# Fitting a nanobody to the Physalis mottle virus capsid protein

A glutamate stands out on one strand of the Physalis mottle virus capsid protein, a negative charge set among a phenylalanine, an alanine and a pair of threonines. The nanobody examined here is modelled against this strand and the surface around it.

Target sequence: MDSSEVVKVKQASIPAPGSILSQPNTEQSPAIVLPFQFEATTFGTAETAAQVSLQTADPITKLTAPYRHAQIVECKAILTPTDLAVSNPLTVYLAWVPANSPATPTQILRVYGGQSFVLGGAISAAKTIEVPLNLDSVNRMLKDSVTYTDTPKLLAYSRAPTNPSKIPTASIQISGRIRLSKPMLIAN

Starting nanobody: QLQLVESGGGLVQAGGSLRLSCTASGSVFEMGWFRQGPGKEREFVAVIEVNFGNKYYVDSVKGRFTISRDNAKNTLYLQMNSLKSEDTAVYYCAARKPGYYGGYYWGKGTRVTVSS

A model of the two together, with the target as the first chain:
Amino acid sequence: MDSSEVVKVKQASIPAPGSILSQPNTEQSPAIVLPFQFEATTFGTAETAAQVSLQTADPITKLTAPYRHAQIVECKAILTPTDLAVSNPLTVYLAWVPANSPATPTQILRVYGGQSFVLGGAISAAKTIEVPLNLDSVNRMLKDSVTYTDTPKLLAYSRAPTNPSKIPTASIQISGRIRLSKPMLIAN
Amino acid sequence: QLQLVESGGGLVQAGGSLRLSCTASGSVFEMGWFRQGPGKEREFVAVIEVNFGNKYYVDSVKGRFTISRDNAKNTLYLQMNSLKSEDTAVYYCAARKPGYYGGYYWGKGTRVTVSS
């Protein structure tokens, strides 16, 4: 389900009569669309320089194991400060990049679409920030037959905090939906 | 309650090596090592995120310590090379459960002493 709190991704669809947008028509064989969500990384206890690949996430591999085809329908990073961020402000840098991008987390602001967010402190209210993956610019096919393809990754960075907390002051979860089709003949 | 059991501490000469181990009793999102030297506060040493393998180190141990994990055994390792006297501390295994934001669970610690 889409969240409308920070950033929305406009989805293209095949229009129904009456101009109401609908989900893309991708179903030529039996398929199901399932949600996924997982914790990607956290901030505030140390320097964070993370690369988070969709194809290796445990919920993704488990959802896709009994199917030969898997395709990303939507995906977003959800950045949430904790209540500890008020006293422990931090800047978080995020970018979605193609799987083969040579960019590192320390180079996020040099990457098209890279963004920074100031969290916590007296200036910032605690709020959830959503950073959608632009599906028009990436390979949506996650699995073809038994081979996982190169899929986008999230780069995330925050410098080591001046006063490190032993409890994270912010976290990222990744949420989305995946279309699964063409079940494997032997599920094991 | 998540339980963490450390092993591998001991006495070693400067320049030597030790390998610490920590086994977790349940699911973890990240595991790591902190250390507490005499008269000092507990400080971060290294952590590994379980699912994505991202690793982080305090600057003073970069290039000398390597964190790794055997996912099948739910066991965390810290390979400590080129040990210095300032590495003398009680080393604590720490872990965070998936979806739990109340902080780290802690082991009892294992003592590392580096003699000159």
């Amino acid at each position: 389900m889409d969240s409308s709190e920070v950033v929305k991704v406009k989805q293209a669809s095949i229009p129904a009569p009456g101009s109401i947008l609908s989900q893309p028509n991708t179903e030529q064989s039996p398929a199901i669309v399932l949600p996924f969500q997982f914790e990607a990384t956290t901030f505030g206890t140390a320097e964070t320089a993370a690369q988070v690949s969709l194809q290796t996430a445990d919920p993704i591999t488990k959802l896709t194991a009994p199917y030969r085809h898997a395709q990303i329908v939507e995906c977003k990073a959800i950045l949430t400060p904790t209540d500890l961020a008020v006293s422990n402000p931090l800047t978080v840098y995020l970018a979605w990049v193609p799987a083969n991008s040579p960019a590192t987390p320390t180079q996020i602001l040099r990457v098209y679409g890279g963004q920074s967010f100031v969290l916590g402190g007296a200036i910032s209210a605690a709020k959830t920030i959503e950073v959608p993956l632009n599906l028009d610019s990436v390979n949506r096919m996650l699995k073809d037959s038994v081979t996982y393809t190169d899929t986008p990754k999230l780069l995330a960075y925050s410098r080591a905090p001046t006063n490190p907390s032993k409890i994270p002051t912010a976290s990222i979860q990744i949420s989305g939906r995946i279309r699964l089709s063409k079940p494997m003949l032997i599920a094991n | 309650q998540l339980q963490l059991v450390e092993s591998g501490g001991g006495l070693v000469q400067a320049g030597g090596s030790l390998r610490l181990s920590c086994t977790a009793s349940g699911s973890v999102f990240e595991m790591g090592w902190f250390r507490q030297g005499p008269g000092k506060e507990r400080e971060f040493v290294a952590v590994i995120e379980v699912n994505f393998g991202n690793k982080y180190y305090v600057d003073s141990v970069k290039g000398r310590f390597t964190i790794s994990r055997d996912n099948a055994k739910n066991t965390l390792y810290l390979q400590m090379n080129s040990l210095k006297s300032e590495d003398t501390a009680v080393y604590y295994c720490a872990a965070r459960k998936p979806g739990y934001y109340g902080g780290y669970y802690w082991g009892k610690g294992t003592r590392v002493t580096v003699s000159s």

Every structure and outcome below is computed rather than measured, with binding judged by assessing the interfaces of predicted complexes. Residues are numbered sequentially along each chain, without an antibody numbering scheme. Target residues are always identified as such, and all others belong to the nanobody.

At the start, F29 in the first binding loop, CDR1, rests on target E39 and T41. In CDR2, E49 hydrogen-bonds to target T41, while F52 lies against target F38, A40, V52 and A57. CDR3 reaches target E39 and P168. Each mutant is made from the working design, the best one so far, and compared with it.

## CDR3 and CDR2

Q: What happens when Y101M replaces a CDR3 tyrosine with methionine?

A: The mutant is predicted to bind more tightly and becomes the working design. Y101 forms a hydrogen bond to target E39, whereas M101 settles against target P168 and S171. A flexible, mostly nonpolar side chain can mould itself to a proline ring, and that fit is plausibly worth more than a hydrogen bond for which water competes.

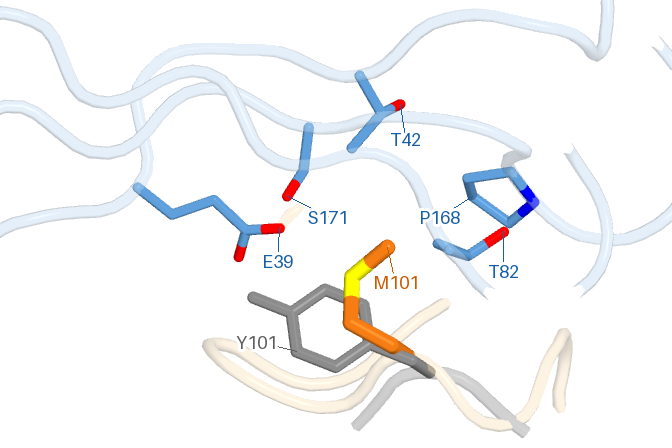
Y101M, with the old side chain in gray, the new one in orange, and target residues including E39, P168 and S171 in blue. Throughout, dashed lines are the polar contacts of just the one model drawn; the text goes by what most predictions agree on, which may be fewer bonds.

Q: How does G99Y, which adds an aromatic ring to the same loop, affect the design?

A: Predicted binding is essentially unchanged, so the working design keeps G99. Both residues hydrogen-bond to target E39 through their backbone. The tyrosine also leans on target F38 and E39, but M101 loses its hold on target P168 and S171. The gain in one part of the loop may simply cancel the loss in another.

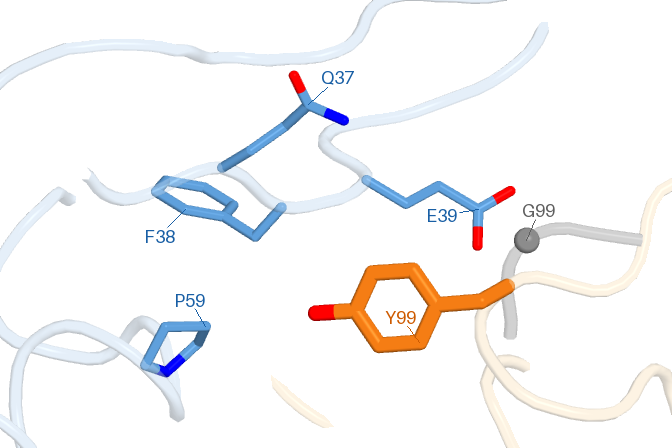
G99Y beside target Q37, F38, E39 and P59.

Q: What comes of pairing substitutions in CDR2 and CDR3, as N51R/M101S does?

A: The modelled interaction gets far weaker, and neither substitution is kept. In the working design, N51 only grazes target T56 and D58, while M101 lies against target P168 and S171. The mutant cannot be placed reliably on the target, so its contacts are unknown. Serine may be too short to replace the methionine, or arginine too bulky for its position, but the pair does not separate these possibilities.

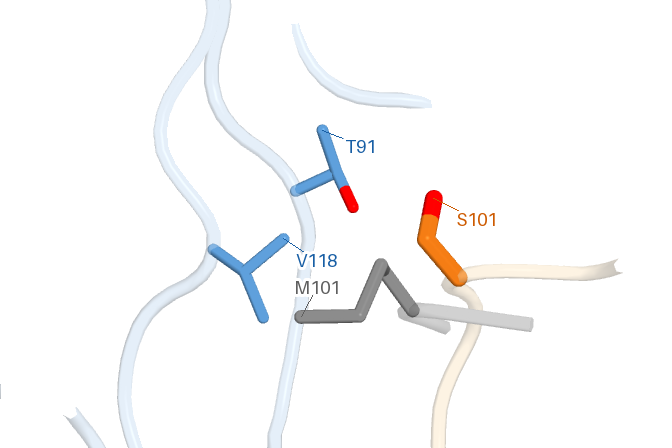
M101S with target T91 and V118, the previous binder overlaid on the mutant's pose.

Q: How does E49Q/G102N, another pairing across these loops, fare?

A: It outperforms the working design in silico, and both substitutions are carried forward. Q49 preserves the hydrogen bond that E49 makes to target T41, and N102 brushes target I167 as lightly as the glycine does. These contacts do not explain the gain. Removing a negative charge near a strand that bears target E39 could help, but neither substitution is tested alone.

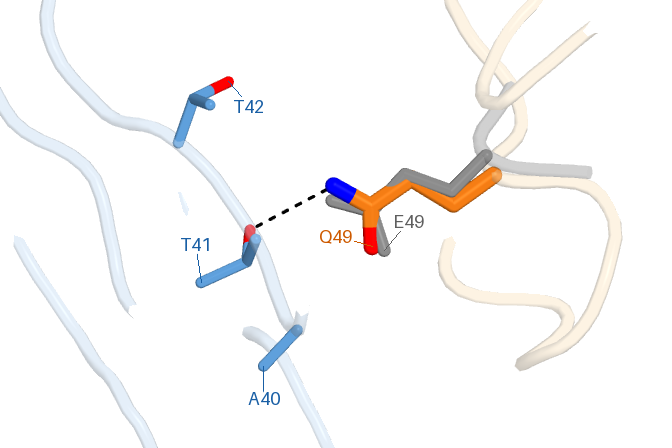
E49Q next to target A40, T41 and T42.

## CDR1 and the tip of CDR2

Q: What is the effect of V28T, which trades a methyl group for a hydroxyl in CDR1?

A: The substitution is expected to reduce affinity, and V28 stays. Neither residue makes a lasting contact with the target. Elsewhere, R42 meets target K166, N51 hydrogen-bonds to the backbone of target T56, and Y56 reaches target E47, so the added contacts do not account for the decline. Valine may help support the loop that presents its neighbor F29.

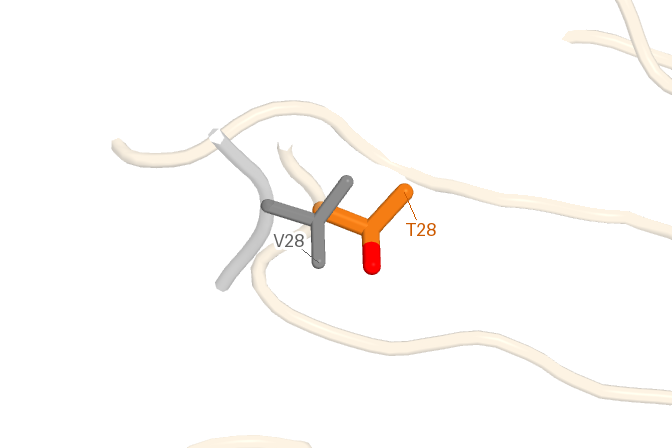
V28T, with no target residue near enough to be drawn.

Q: What does F52Y do by adding a hydroxyl to a CDR2 ring?

A: The mutant is predicted to bind far more weakly and is set aside. F52 occupies a hydrophobic patch made of target F38, A40, V52 and A57, whereas the tyrosine version has no dependable binding position. A likely reason is that the hydroxyl needs both extra room and a hydrogen-bond partner, which these nonpolar side chains are poorly suited to provide.

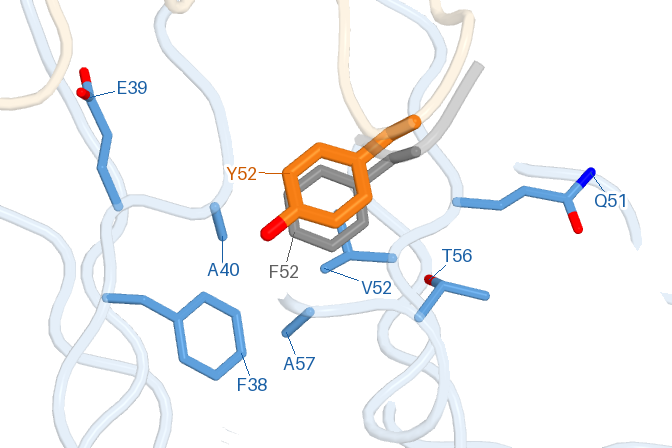
F52Y among target residues including F38, A40, V52 and A57.

Q: Next door, how does the design respond to N51S?

A: The change is computed to be about neutral, and N51 is retained. Asparagine skims target T56, A57 and D58, while serine skims only target T56, which F52 now touches as well. Position 51 appears to lie on the rim of the interface, where either small polar residue will serve.

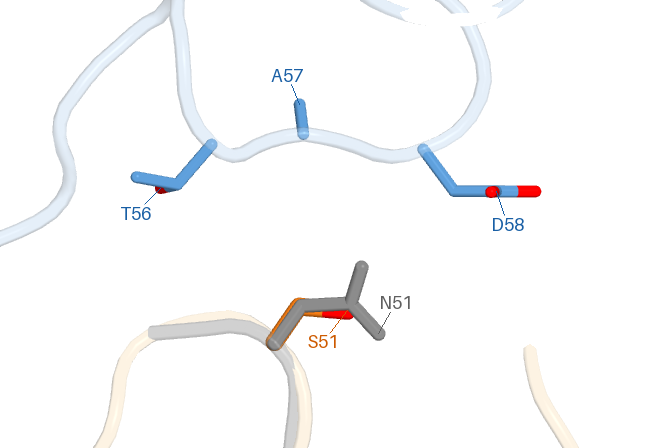
N51S alongside target T56, A57 and D58.

## The base of CDR3 and the flanks of CDR2

Q: What follows when R96S shortens a side chain near the start of CDR3?

A: The mutant underperforms severely in silico, so R96 remains. In the working design, this arginine forms a salt bridge with target E39 and a hydrogen bond to target T42. Serine has neither the charge nor the reach to do the same, which may be why the prediction yields no convincing complex.

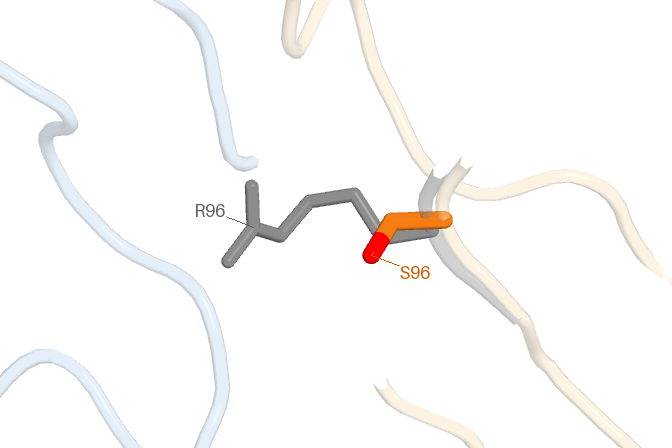
R96S, with the previous binder superimposed on the mutant's pose and no target residue close enough to show.

Q: How does Q49M, which exchanges an amide for a thioether, turn out?

A: It is computed to be highly unfavorable and is dropped. Q49 hydrogen-bonds to target T41, while the methionine mutant's placement is uncertain. Glutamate and glutamine both make this bond, and methionine is similar in size but a poor hydrogen-bond partner. The comparison suggests that a polar tip matters here, although a charge is not required.

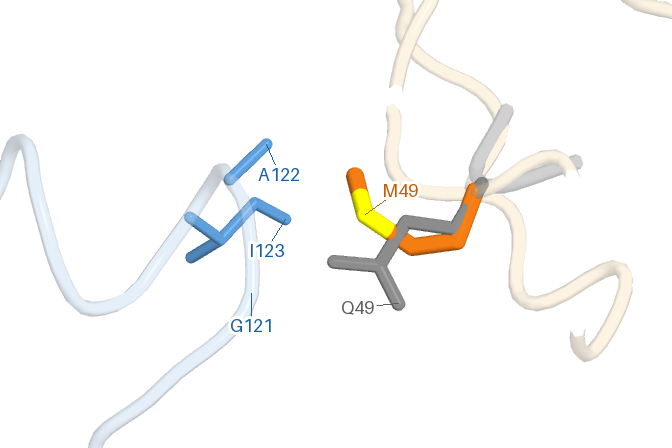
Q49M with target G121, A122 and I123, the previous binder laid over the mutant's pose.

Q: Returning to position 96, what does R96H do?

A: The modelled interaction gets much weaker, and the working design again keeps arginine. No trustworthy arrangement emerges to replace the links from R96 to target E39 and T42. Histidine can form hydrogen bonds, but it is shorter and mostly uncharged at neutral pH. Together with R96S, this points to a need for length, positive charge or both.

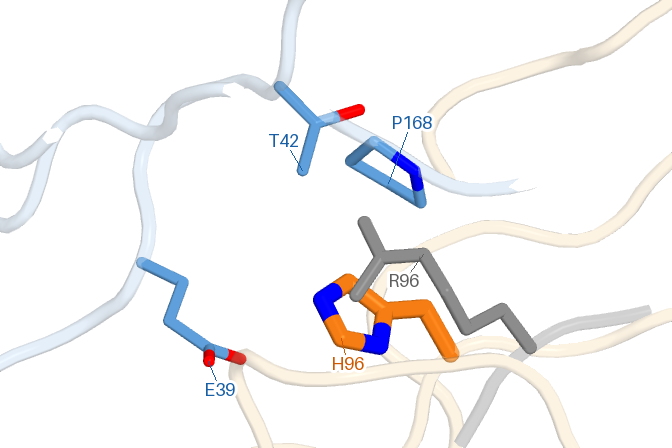
R96H near target E39, T42 and P168.

Q: What happens when Y56M puts methionine just beyond CDR2?

A: The substitution is expected to reduce affinity sharply and is not adopted. Y56 lies across target T48 and A49, and without it the nanobody has no well-defined position. A broad, rigid ring probably covers these small residues better than a flexible chain can. The same exchange is computed to be favorable at position 101, so its value depends on the surroundings.

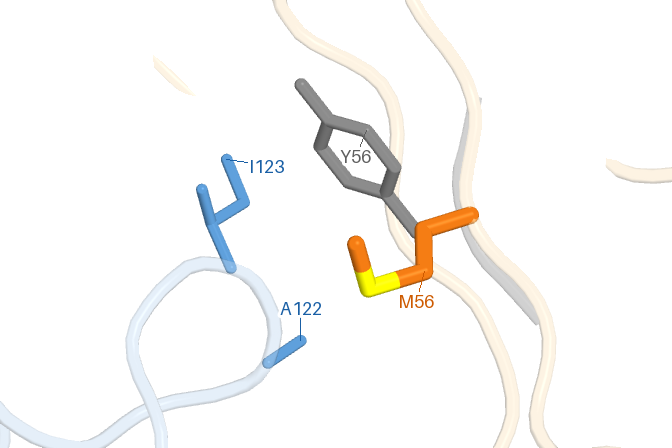
Y56M with target A122 and I123, the previous binder aligned to the mutant's pose.

## CDR3 and the aromatic side chains

Q: What is the result of K97P, which places a proline directly after R96?

A: The mutant is predicted to bind more tightly, and P97 joins the working design. Neither lysine nor proline touches the target consistently, but R42 and W106 now rest against target K166. Proline restricts the backbone, and beside the existing P98 it may hold CDR3 in a shape that suits the site. Any such benefit would be indirect.

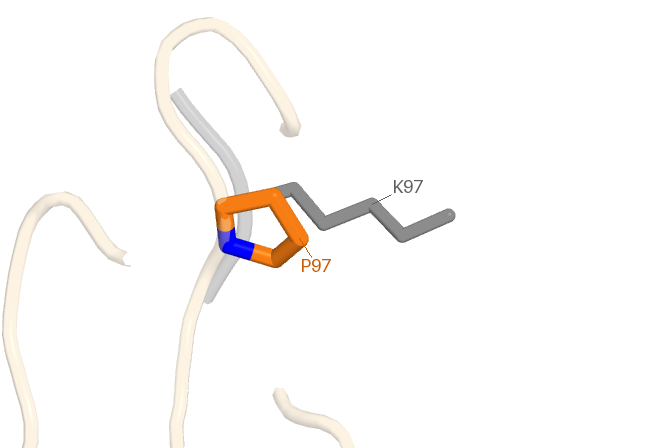
K97P, with no target residue within drawing distance.

Q: How does F29H, a smaller and more polar ring in CDR1, compare?

A: It underperforms in silico, and F29 is kept. Phenylalanine spans target E39, A40 and T41, whereas histidine touches only target E39, to which it adds a hydrogen bond. Q49 gains packing against target T41 and R96 against target P168. However, F34 leaves target K166, and both the R96 hydrogen bond and the M101 contact with target T42 disappear. The new bond apparently does not repay the narrower coverage and these rearrangements.

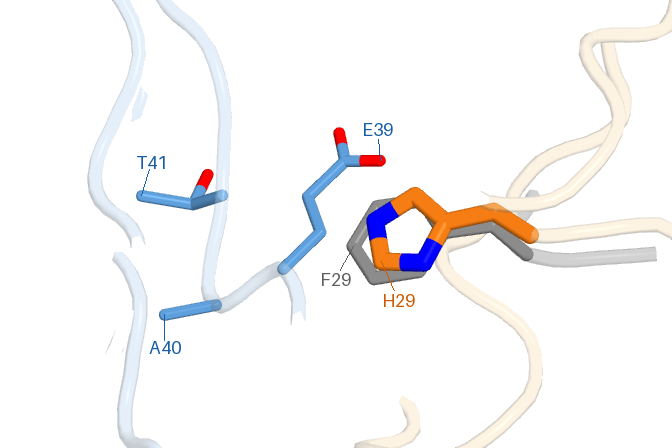
F29H against target E39, A40 and T41.

Q: What does Y104E bring about toward the end of CDR3?

A: The substitution is computed to be very unfavorable, and Y104 stays. The tyrosine makes only glancing contact with target T45 and K166, and the mutant gives no reliable complex. Such light contact does not explain so large an effect. The ring may brace CDR3, or an added negative charge may disturb the pairing of R96 with target E39.

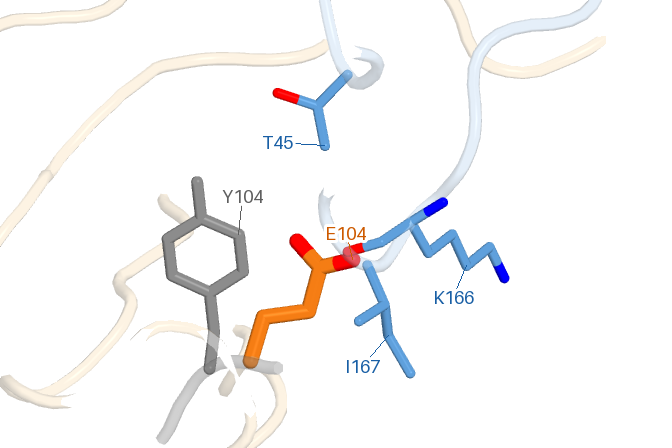
Y104E in the vicinity of target T45, K166 and I167.

Q: What happens when F29N/F52H makes positions in both CDR1 and CDR2 polar?

A: The mutant is predicted to bind more weakly, so both phenylalanines remain. N29 touches and hydrogen-bonds to target E39 but gives up target A40 and T41. F52 covers target F38, A40, V52, T56 and A57, whereas H52 sits against target A50 and V52 and hydrogen-bonds to target T41.

Elsewhere, E30 gains a hydrogen bond to target T42, and Q49 bonds to that residue's backbone while pressing on target T41. R42 parts from target K166, and N54 loses its contact with target A50 and its bond to the backbone of target Q51. The new polar contacts seem a poor trade for nonpolar coverage, though the cost cannot be divided between the substitutions.

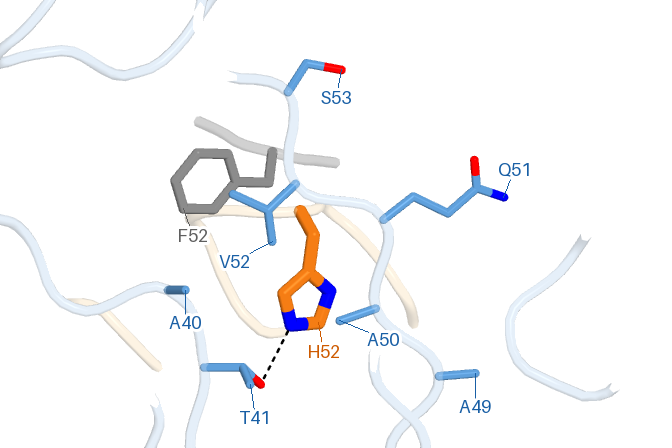
F52H with target residues including A40, T41, A50 and V52.

Q: How does R96H/G103F, which alters both sides of CDR3, perform?

A: The modelled interaction gets far weaker, and the working design is unchanged. Before the change, R96 bonds to target E39 and T42, and G103 lightly touches target K166 and I167. The mutant's position is too uncertain to assign contacts. R96H alone already causes a large predicted loss, so G103F evidently fails to rescue it, and its own effect is unknown.

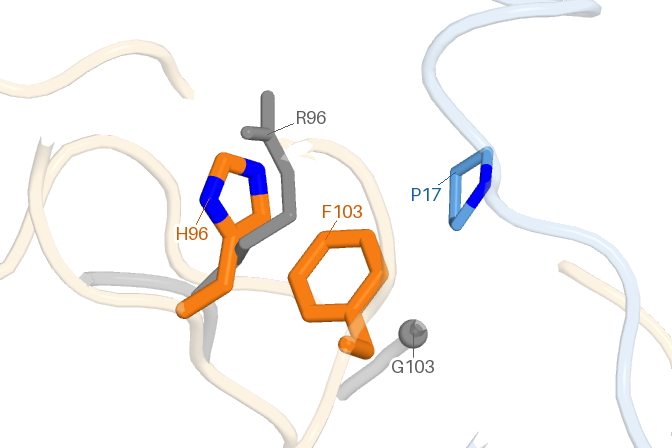
R96H/G103F with target P17, the previous binder overlaid on the mutant's pose.

## The whole interface

The best design overall carries E49Q/K97P/Y101M/G102N. It is predicted to bind far more tightly than the starting nanobody, with moderate confidence in the modelled interface.

Final nanobody: QLQLVESGGGLVQAGGSLRLSCTASGSVFEMGWFRQGPGKEREFVAVIQVNFGNKYYVDSVKGRFTISRDNAKNTLYLQMNSLKSEDTAVYYCAARPPGYMNGYYWGKGTRVTVSS

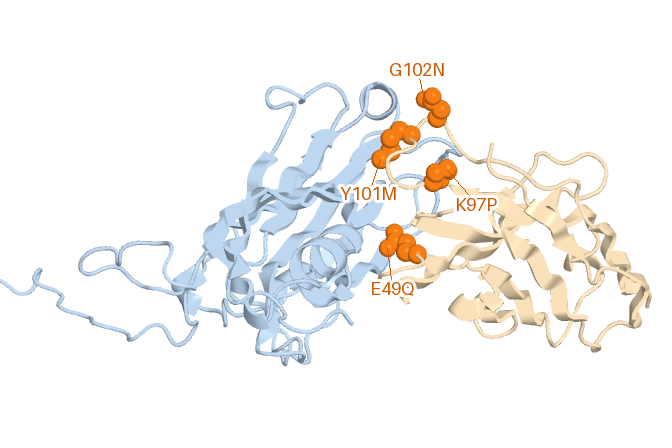
The final complex, with the target in pale blue, the nanobody in pale orange, and side chains that differ from the start as orange spheres.

The predictions favor a binder that combines aromatic coverage with well-placed polar groups along the target strand from F38 to T42. They prefer phenylalanine at position 52 for the hydrophobic patch, phenylalanine at 29 to span target E39 through T41, and tyrosine at 56 over target T48 and A49. Target E39 is best served by the long, positive side chain of R96, and target T41 by a hydrogen-bonding partner such as Q49.

In CDR3, the models favor flexible, nonpolar M101, which ends up against target T42 and P168, along with proline at 97. Around the edges, F34, R42 and W106 meet target K166, F44 covers target T45 and A46, N54 bonds to the backbone of target Q51, and K62 pairs with target E47 despite the like charge of nearby D59. None of these edge positions is tested by substitution.

The predictions argue against making the interface phenylalanines more polar, shortening R96, removing the polar tip at 49 or giving up the ring at 56. They also favor keeping V28 and Y104, which appear to matter despite having little or no contact with the target.